The target is the exodeoxyribonuclease 7 small subunit from Alicyclobacillaceae.

Target sequence: MTPKETDNSDLTFELAMRRLEETVRLLEAGELTLSDSIERYKEAMQLVQFCRTQLDRAELEIERLLAEDGADKEENGA

Starting nanobody (VHH) sequence: QVQLQESGGGLVQPGGSLRLSCAASGFTFRYYWMSWVRQAPEKGLEWVSTILTDSDNTVYKDSVKGRFTVSRDNAKNTLYLQMNSLKPEDAAQYYCARELFTPTGSRLSQIDLRGQGTQVTVSS

Predicted structure:
């Protein structure tokens, strides 16, 4: 096994959102077979959950940073 | 029956070019993101490039940007990889791959289906 390569192999929030948008457009077009529609609907549900999780993590990180910044400023206030 | 069949591999000198093709059948090609992945001897599978359902949307591994171009012809159910300025480190078995989202978010875990591959050899 060669050393792990860094090649942008993880799915980003932005790419997941583009995939979700494409999936929704395919479903809305009405051209899918029933089995394809079921598969794409399942994918869309998983994508929504993935994107929601990414947003929740970002919100928590922002709340953490704001709490740290506010605490530091209040402690140093004269 | 769902199938992907790669072709166009061969032997080239460093700096040379090859164009790989992948014929898809048994599924609605235009609805899927498609990828090229490769495997060199004694190495793991490596993601190379992805093209979205919109032919203008492409993503590349950093080491191949500017040298490789992925494209698709949805009317012919065919995926292409134009490889220019080939280097010895590009030598590998190249696989056409269909993507389907999985919760892990890894590029390789998105590979739902791949073909048998086509060999690219780069030597002087």
């Amino acid at each position: 096994m060669t050393p792990k390569e860094t090649d942008n192999s993880d799915l980003t929030f932005e790419l997941a959102m583009r995939r979700l948008e494409e999936t929704v457009r395919l479903l809305e077009a009405g051209e899918l077979t029933l089995s394809d529609s079921i598969e794409r609907y399942k994918e869309a549900m998983q994508l929504v959950q993935f994107c929601r999780t990414q947003l929740d993590r970002a919100e928590l990180e922002i709340e953490r940073l704001l709490a740290e910044d506010g605490a530091d400023k209040e402690e140093n206030g004269a | 029956q769902v199938q992907l069949q790669e072709s166009g591999g061969g032997l080239v000198q460093p700096g040379g070019s090859l164009r790989l093709s992948c014929a898809a059948s048994g599924f609605t090609f235009r609805y899927y993101w498609m990828s090229w992945v490769r495997q060199a001897p004694e190495k793991g599978l490596e993601w190379v490039s992805t093209i979205l359902t919109d032919s203008d949307n492409t993503v590349y591994k950093d080491s191949v940007k500017g040298r490789f171009t992925v494209s698709r012809d949805n009317a012919k159910n065919t995926l292409y990889l134009q490889m220019n300025s080939l280097k010895p480190e590009d030598a590998a078995q190249y696989y056409c791959a269909r993507e389907l989202f999985t919760p892990t978010g890894s590029r390789l875990s998105q590979i739902d289906l791949r073909g048998q591959g086509t060999q690219v050899t780069v030597s002087s």

Every structure and every judgment of binding here comes from prediction, not measurement.

## Step 1: Positions 31, 53 and 103

Y31L/T53N/P103W gives a poorer predicted binder than the starting nanobody, which is the first baseline. Each binding loop (CDR) changes, but neither design has a reliable placement on the target, so contacts cannot explain the result.

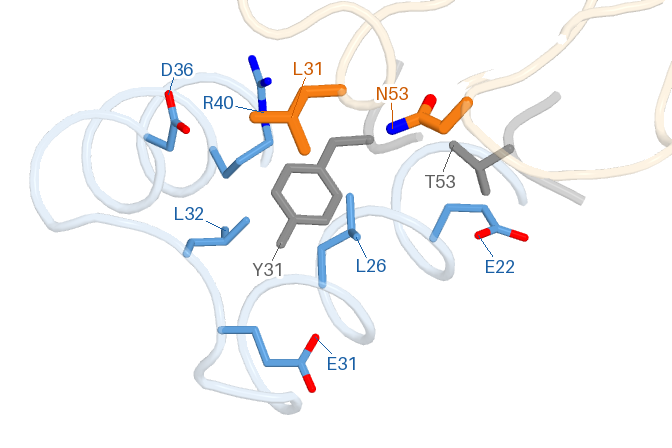
Y31L and T53N near target E22, L26, L32 and R40, with old side chains gray, new ones orange and target residues blue. In every panel, a dashed line is a polar contact in that particular model; a bond that most other predictions lack is treated as absent in the text.

## Step 2: Positions 31, 57 and 100

With Y31N/N57S/L100G, predicted affinity falls. All three replacements shrink their side chains, and glycine may loosen CDR3, but the binding mode remains uncertain.

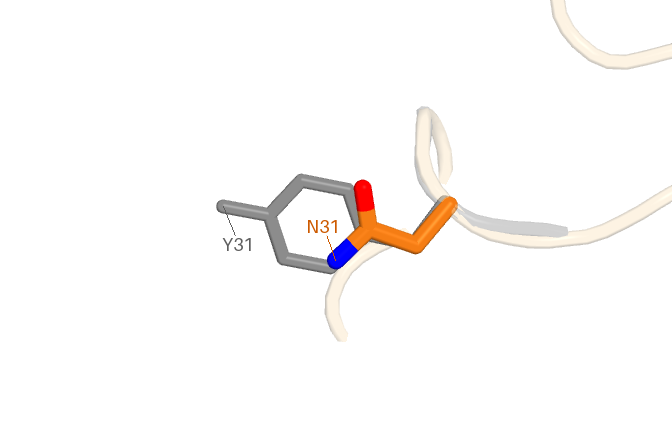
Y31N, with the old binder laid onto the new pose and no target residue near enough to draw.

## Step 3: Positions 31 and 33

Y31R/W33N also lowers predicted affinity. CDR1 trades two aromatic rings for a charge and a small amide, perhaps losing packing surface, although there are no dependable contacts to check.

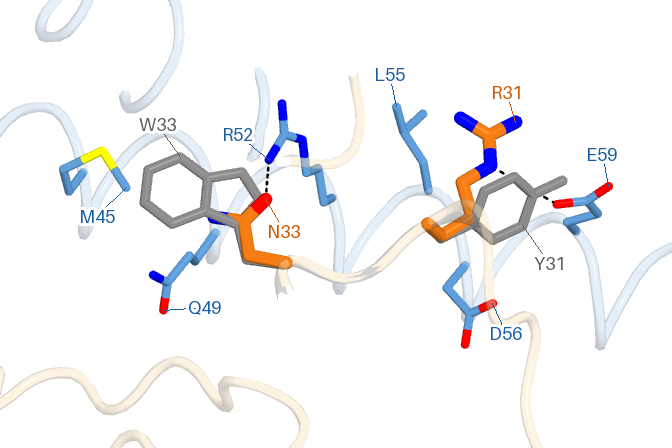
Y31R/W33N near target M45, Q49, R52 and D56, with the old binder laid onto the new pose.

## Step 4: Positions 32, 33 and 110

Y32Q/W33N/Q110E is a poorer predicted binder. Two CDR1 rings become amides and CDR3 gains a negative charge, with the complex still ill-defined.

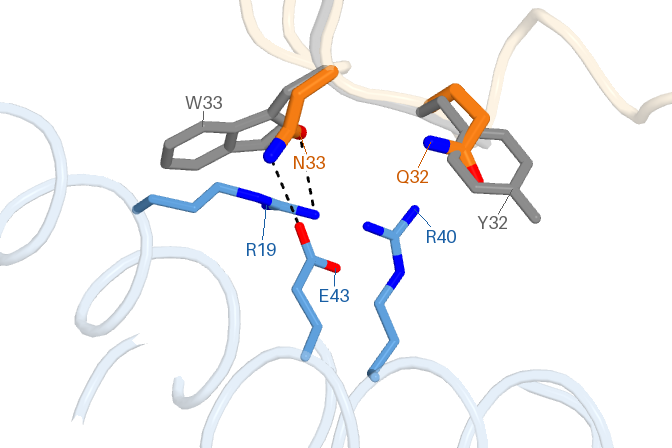
Y32Q and W33N near target R19, R40 and E43, with the old binder laid onto the new pose.

## Step 5: Positions 101 and 105

Predicted affinity falls with F101Y/G105A. CDR3 gains only a hydroxyl and a methyl group, and without a settled pose the cost cannot be traced to either.

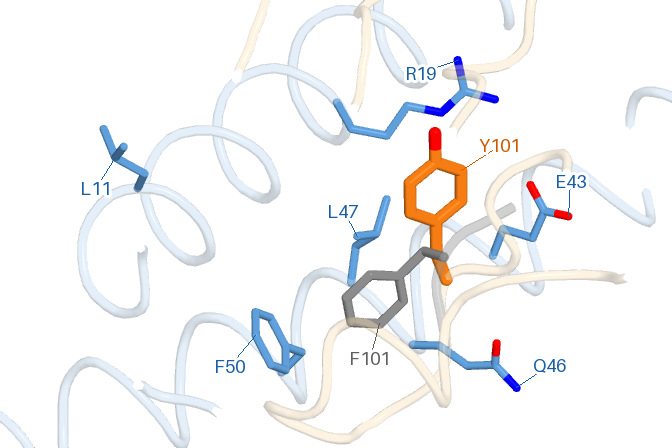
F101Y near target L11, E43, Q46, L47 and F50.

## Step 6: Positions 52, 101 and 107

L52D/F101S/R107N yields a poorer predicted binder. It removes hydrophobic side chains from CDR2 and CDR3, along with a positive charge. Lost nonpolar surface is a possible cause, though no clear interface supports it.

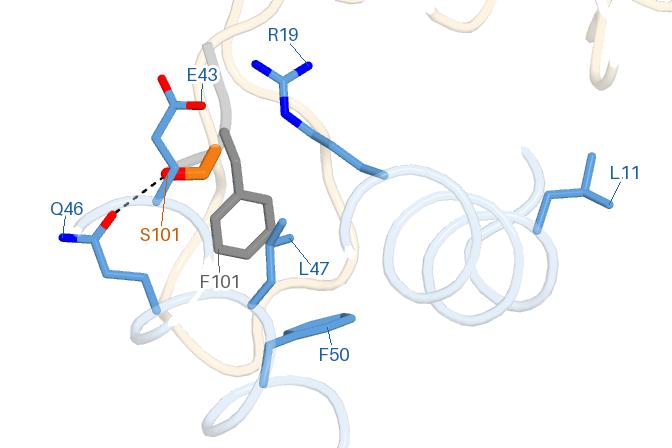
F101S near target L11, E43, Q46, L47 and F50.

## Step 7: Positions 30 and 99

After R30H/E99Q, predicted affinity falls. The replacements largely neutralize one charge in CDR1 and one in CDR3, but the model is too uncertain to identify their partners.

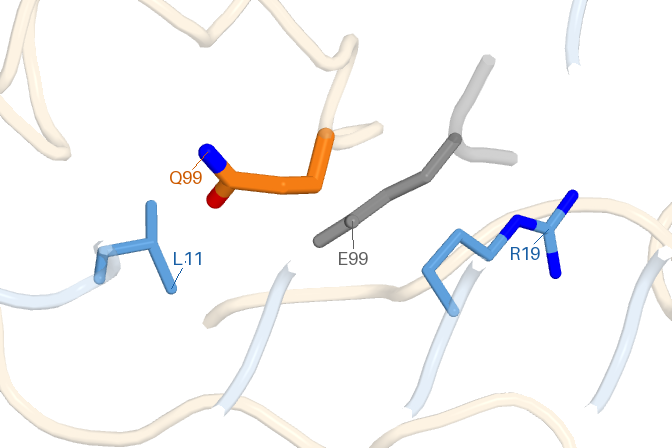
E99Q near target L11 and R19.

## Step 8: Positions 33 and 106

W33Y/S106T is a poorer predicted binder, although both replacements are conservative. The nanobody again lacks a definite placement, leaving the loss unexplained.

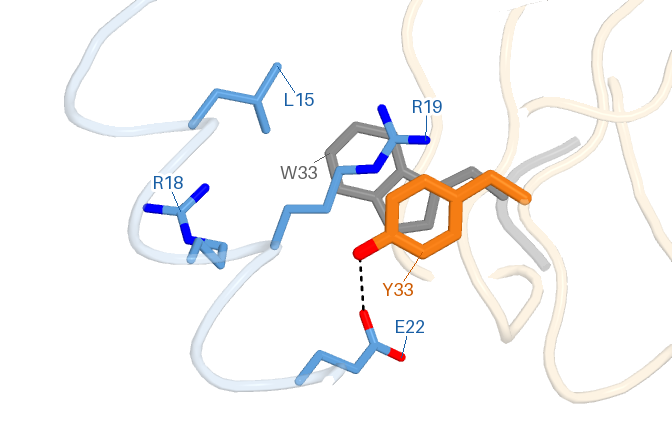
W33Y near target L15, R18, R19 and E22.

## Step 9: Positions 54 and 105

D54Y/G105E leaves predicted affinity about the same. CDR2 loses an acid and CDR3 gains one, and no convincing pose emerges. The starting nanobody remains the baseline.

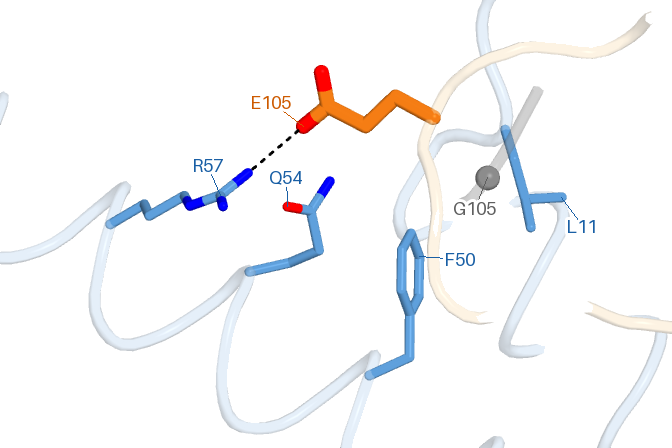
G105E near target L11, F50, Q54 and R57.

## Step 10: Positions 31, 53 and 107

With Y31F/T53L/R107Y, predicted affinity rises, and all three replacements enter the baseline. The nanobody now has a defined pose. In CDR1, F31 lies against target L26 and L32 and makes a backbone hydrogen bond to target R40. In CDR2, L53 rests on target E22 and hydrogen-bonds to it through its backbone.

In CDR3, Y107 contacts target S9, D10, L11 and L15, and its backbone pairs with that of target S9. Uncharged rings at binder positions 31 and 107 plausibly suit these leucine-bearing patches, but no single replacement can take the credit.

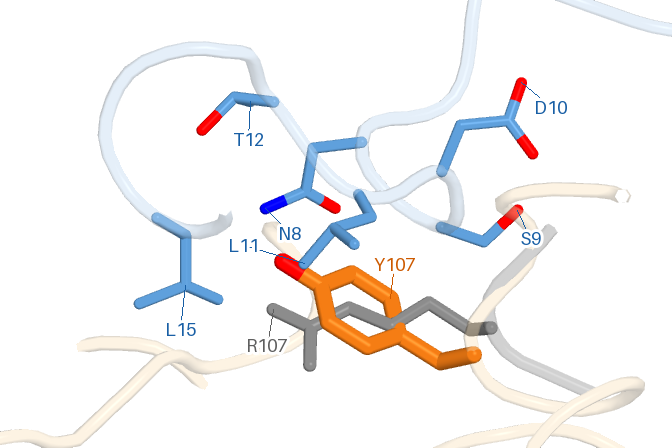
R107Y near target S9, D10, L11 and L15.

## Step 11: Positions 52 and 107

L52I/Y107N is a far poorer predicted binder, and the defined pose disappears. In the baseline, binder L52 sits against target L15, R18 and E22. Isoleucine branches closer to the backbone and may fit that helix differently, while asparagine offers little of the packing surface of binder Y107. Either could be responsible.

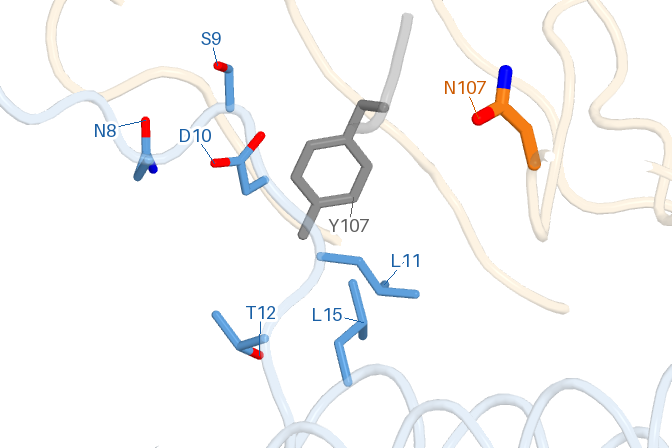
Y107N near target S9, D10, L11 and L15, with the variant laid onto the earlier pose.

## Step 12: Positions 106 and 107

S106R/Y107V lowers predicted affinity. Binder S106 only grazes the target, whereas arginine here forms salt bridges with target E5 and D10. Binder V107 keeps the backbone hydrogen bond and packing with target S9 but loses the ring's contacts with target D10, L11 and L15. Contacts also shift elsewhere, yet it seems the new salt bridges cannot repay the lost packing.

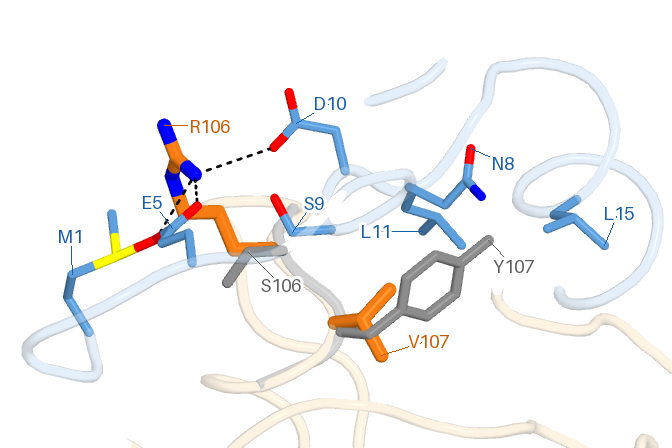
S106R/Y107V near target E5, S9, D10, L11 and L15.

## Step 13: Positions 31 and 107

Predicted affinity falls sharply with F31R/Y107R, and the placement becomes unreliable. Both baseline rings touch leucines: binder F31 meets target L26 and L32, and binder Y107 meets target L11 and L15. Arginine's charge is costly to bury, which probably makes it a poor match for such patches.

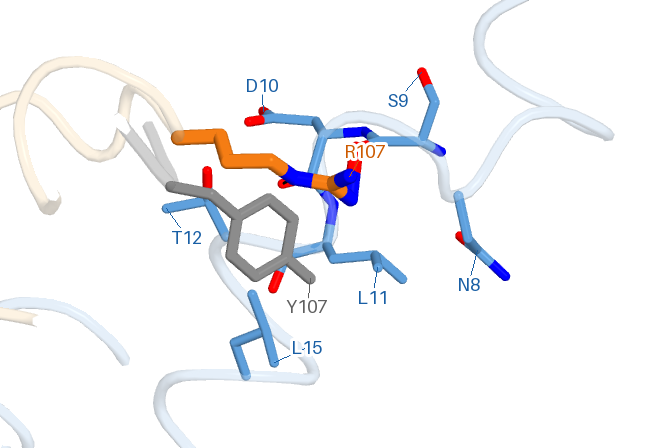
Y107R near target S9, D10, L11 and L15.

## Step 14: Positions 53 and 107

L53V/Y107W gives a poorer predicted binder. Binder V53 retains the contacts with target E22, and binder W107 keeps those of tyrosine while adding a hydrogen bond to the backbone of target S9. These local contacts do not explain the decline. Elsewhere, binder Y60 and D62 lose their hydrogen bonds to target N8, so the larger ring may nudge the target loop, although valine could also contribute.

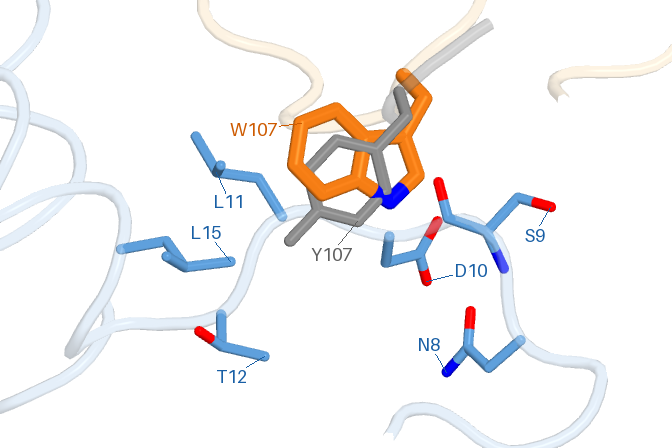
Y107W near target N8, S9, D10, L11 and L15.

## Step 15: Positions 101 and 107

F101L/Y107R is a much poorer predicted binder, with no trustworthy pose. In the baseline, binder F101 nestles among target L11, E43, Q46, L47 and F50. Leucine is hydrophobic but lacks the broad face of a ring, so it may fill this site less well. Its effect cannot be separated from that of the arginine.

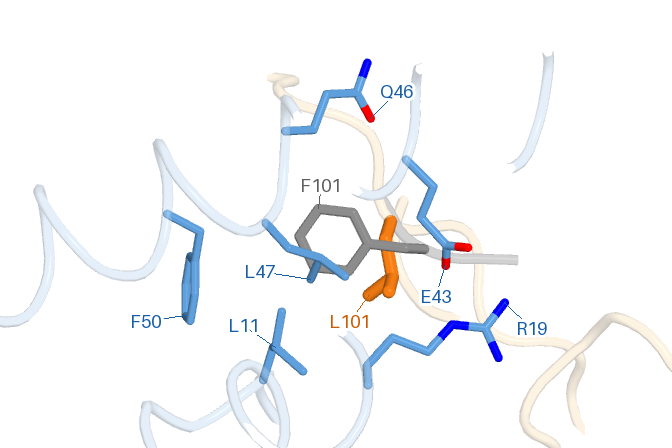
F101L near target L11, E43, Q46, L47 and F50.

## Step 16: Positions 53 and 107 again

With L53Y/Y107R, predicted affinity falls steeply and the pose is again lost. Tyrosine adds bulk where binder L53 meets target E22, and arginine replaces the ring beside target L11 and L15. Every design with R107 lacks a reliable pose, which casts suspicion on it, though it is never changed alone.

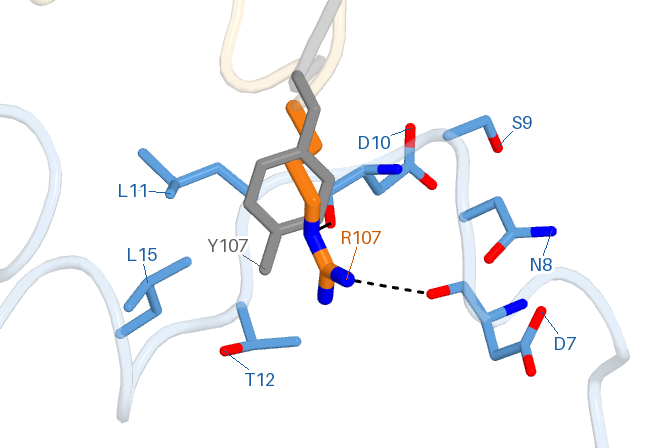
Y107R near target D7, S9, D10, L11 and L15.

## Step 17: Positions 57 and 107

N57E/Y107F is a better predicted binder and becomes the baseline. In CDR2, N57 hardly reaches target R18, whereas the longer, negative glutamate packs against it and forms a salt bridge, despite the like charge of target E22 nearby.

Binder F107 still touches target S9 and L11 but gives up the backbone hydrogen bond and the packing with target D10 and L15. Meanwhile, binder W33 gains contact with target L15 and E22, and binder L53 with target L26. The salt bridge may drive the gain, and the tyrosine hydroxyl appears dispensable.

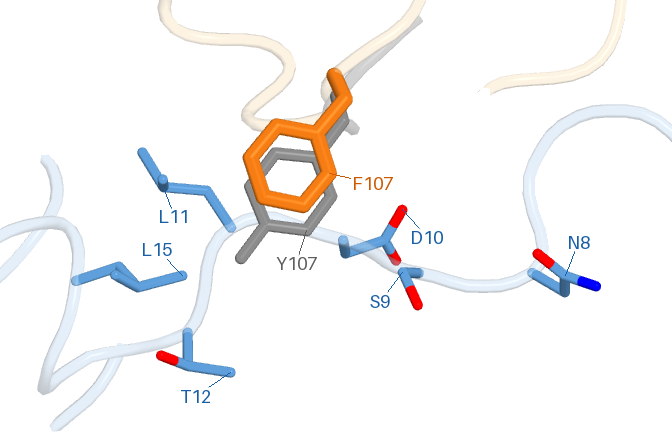
Y107F near target S9, D10, L11 and L15.

## Step 18: Positions 32 and 108

Y32L/L108M causes a large fall in predicted affinity. Binder Y32 only brushes target R40, and its replacement just reaches target R19. Binder L108 leans on target D7, while methionine finds no steady partner.

The whole pose shifts, breaking the salt bridge from binder R30 to target E31 and drawing binder L52 and V59 off target L15. New contacts elsewhere do not compensate. One or both original residues may support the binding loops despite touching little of the target.

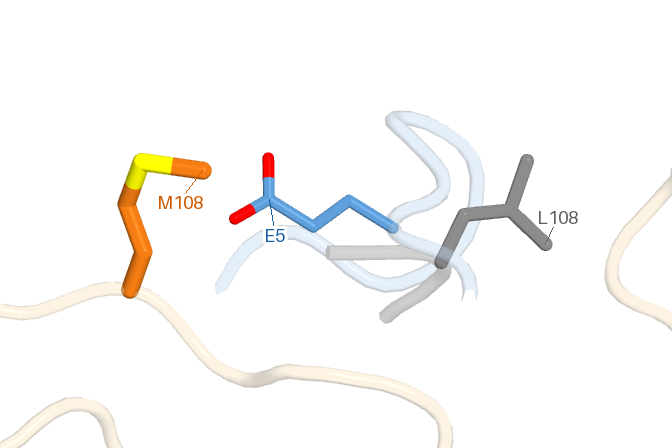
L108M near target E5, with the old binder laid onto the new pose.

## Step 19: Positions 52 and 100

Predicted affinity rises with L52Y/L100K, and both replacements are kept. Binder L52 contacts target L15 and R18. Tyrosine extends this packing to target R19 and E22 and adds hydrogen bonds to target R19 and the backbone of target L15. A ring with a polar tip seems well suited to this partly nonpolar, partly charged helix face.

Binder position 100 stays marginal, with leucine skimming target R19 and lysine skimming target E39 and E43, where its positive charge may help. Binder E99 also gains a salt bridge with target R19, and binder W33 shifts its packing toward target E43. The contacts point mainly to the tyrosine, without isolating its effect.

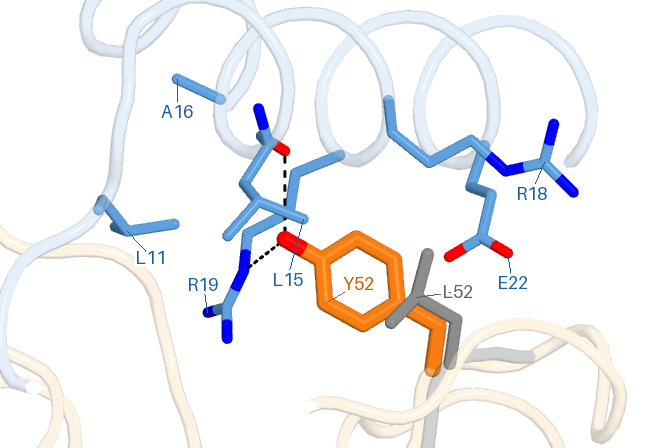
L52Y near target L15, R18, R19 and E22.

## What the target favors

The best design comes from step 19 and carries Y31F/L52Y/T53L/N57E/L100K/R107F. It is a far better predicted binder than the start, although its interface is modelled with only moderate confidence.

Final sequence: QVQLQESGGGLVQPGGSLRLSCAASGFTFRFYWMSWVRQAPEKGLEWVSTIYLDSDETVYKDSVKGRFTVSRDNAKNTLYLQMNSLKPEDAAQYYCAREKFTPTGSFLSQIDLRGQGTQVTVSS

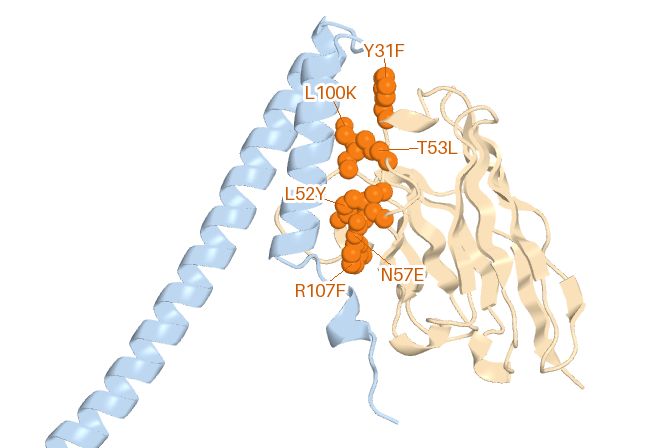
The final complex, with the target pale blue, the binder pale orange and side chains that differ from the start as orange spheres.

The predictions favor aromatic side chains on the target's nonpolar patches. Binder F31 covers target L26 and L32, binder F101 sits among target L11, L47 and F50, and phenylalanine or tyrosine at binder position 107 lies along the target loop from S9 to L11. In the final model, backbone hydrogen bonds from binder G105 and F107 hold that loop, while framework residues Y60 and D62 bond to target N8.

Along the target helix from L15 to L26, they favor rings that can hydrogen-bond, as in binder W33 and Y52, beside leucine at binder position 53. Complementary charges complete the interface: binder D54 and E57 pair with target R18, binder E99 with target R19, and binder R30 with target E31.

Because replacements come in groups, the cautions are inferences. The predictions disfavor charged, small or very bulky side chains at binder position 107, loss of the rings at 31, 33 and 101, and changing binder Y32 and L108 together, however little those two appear to touch.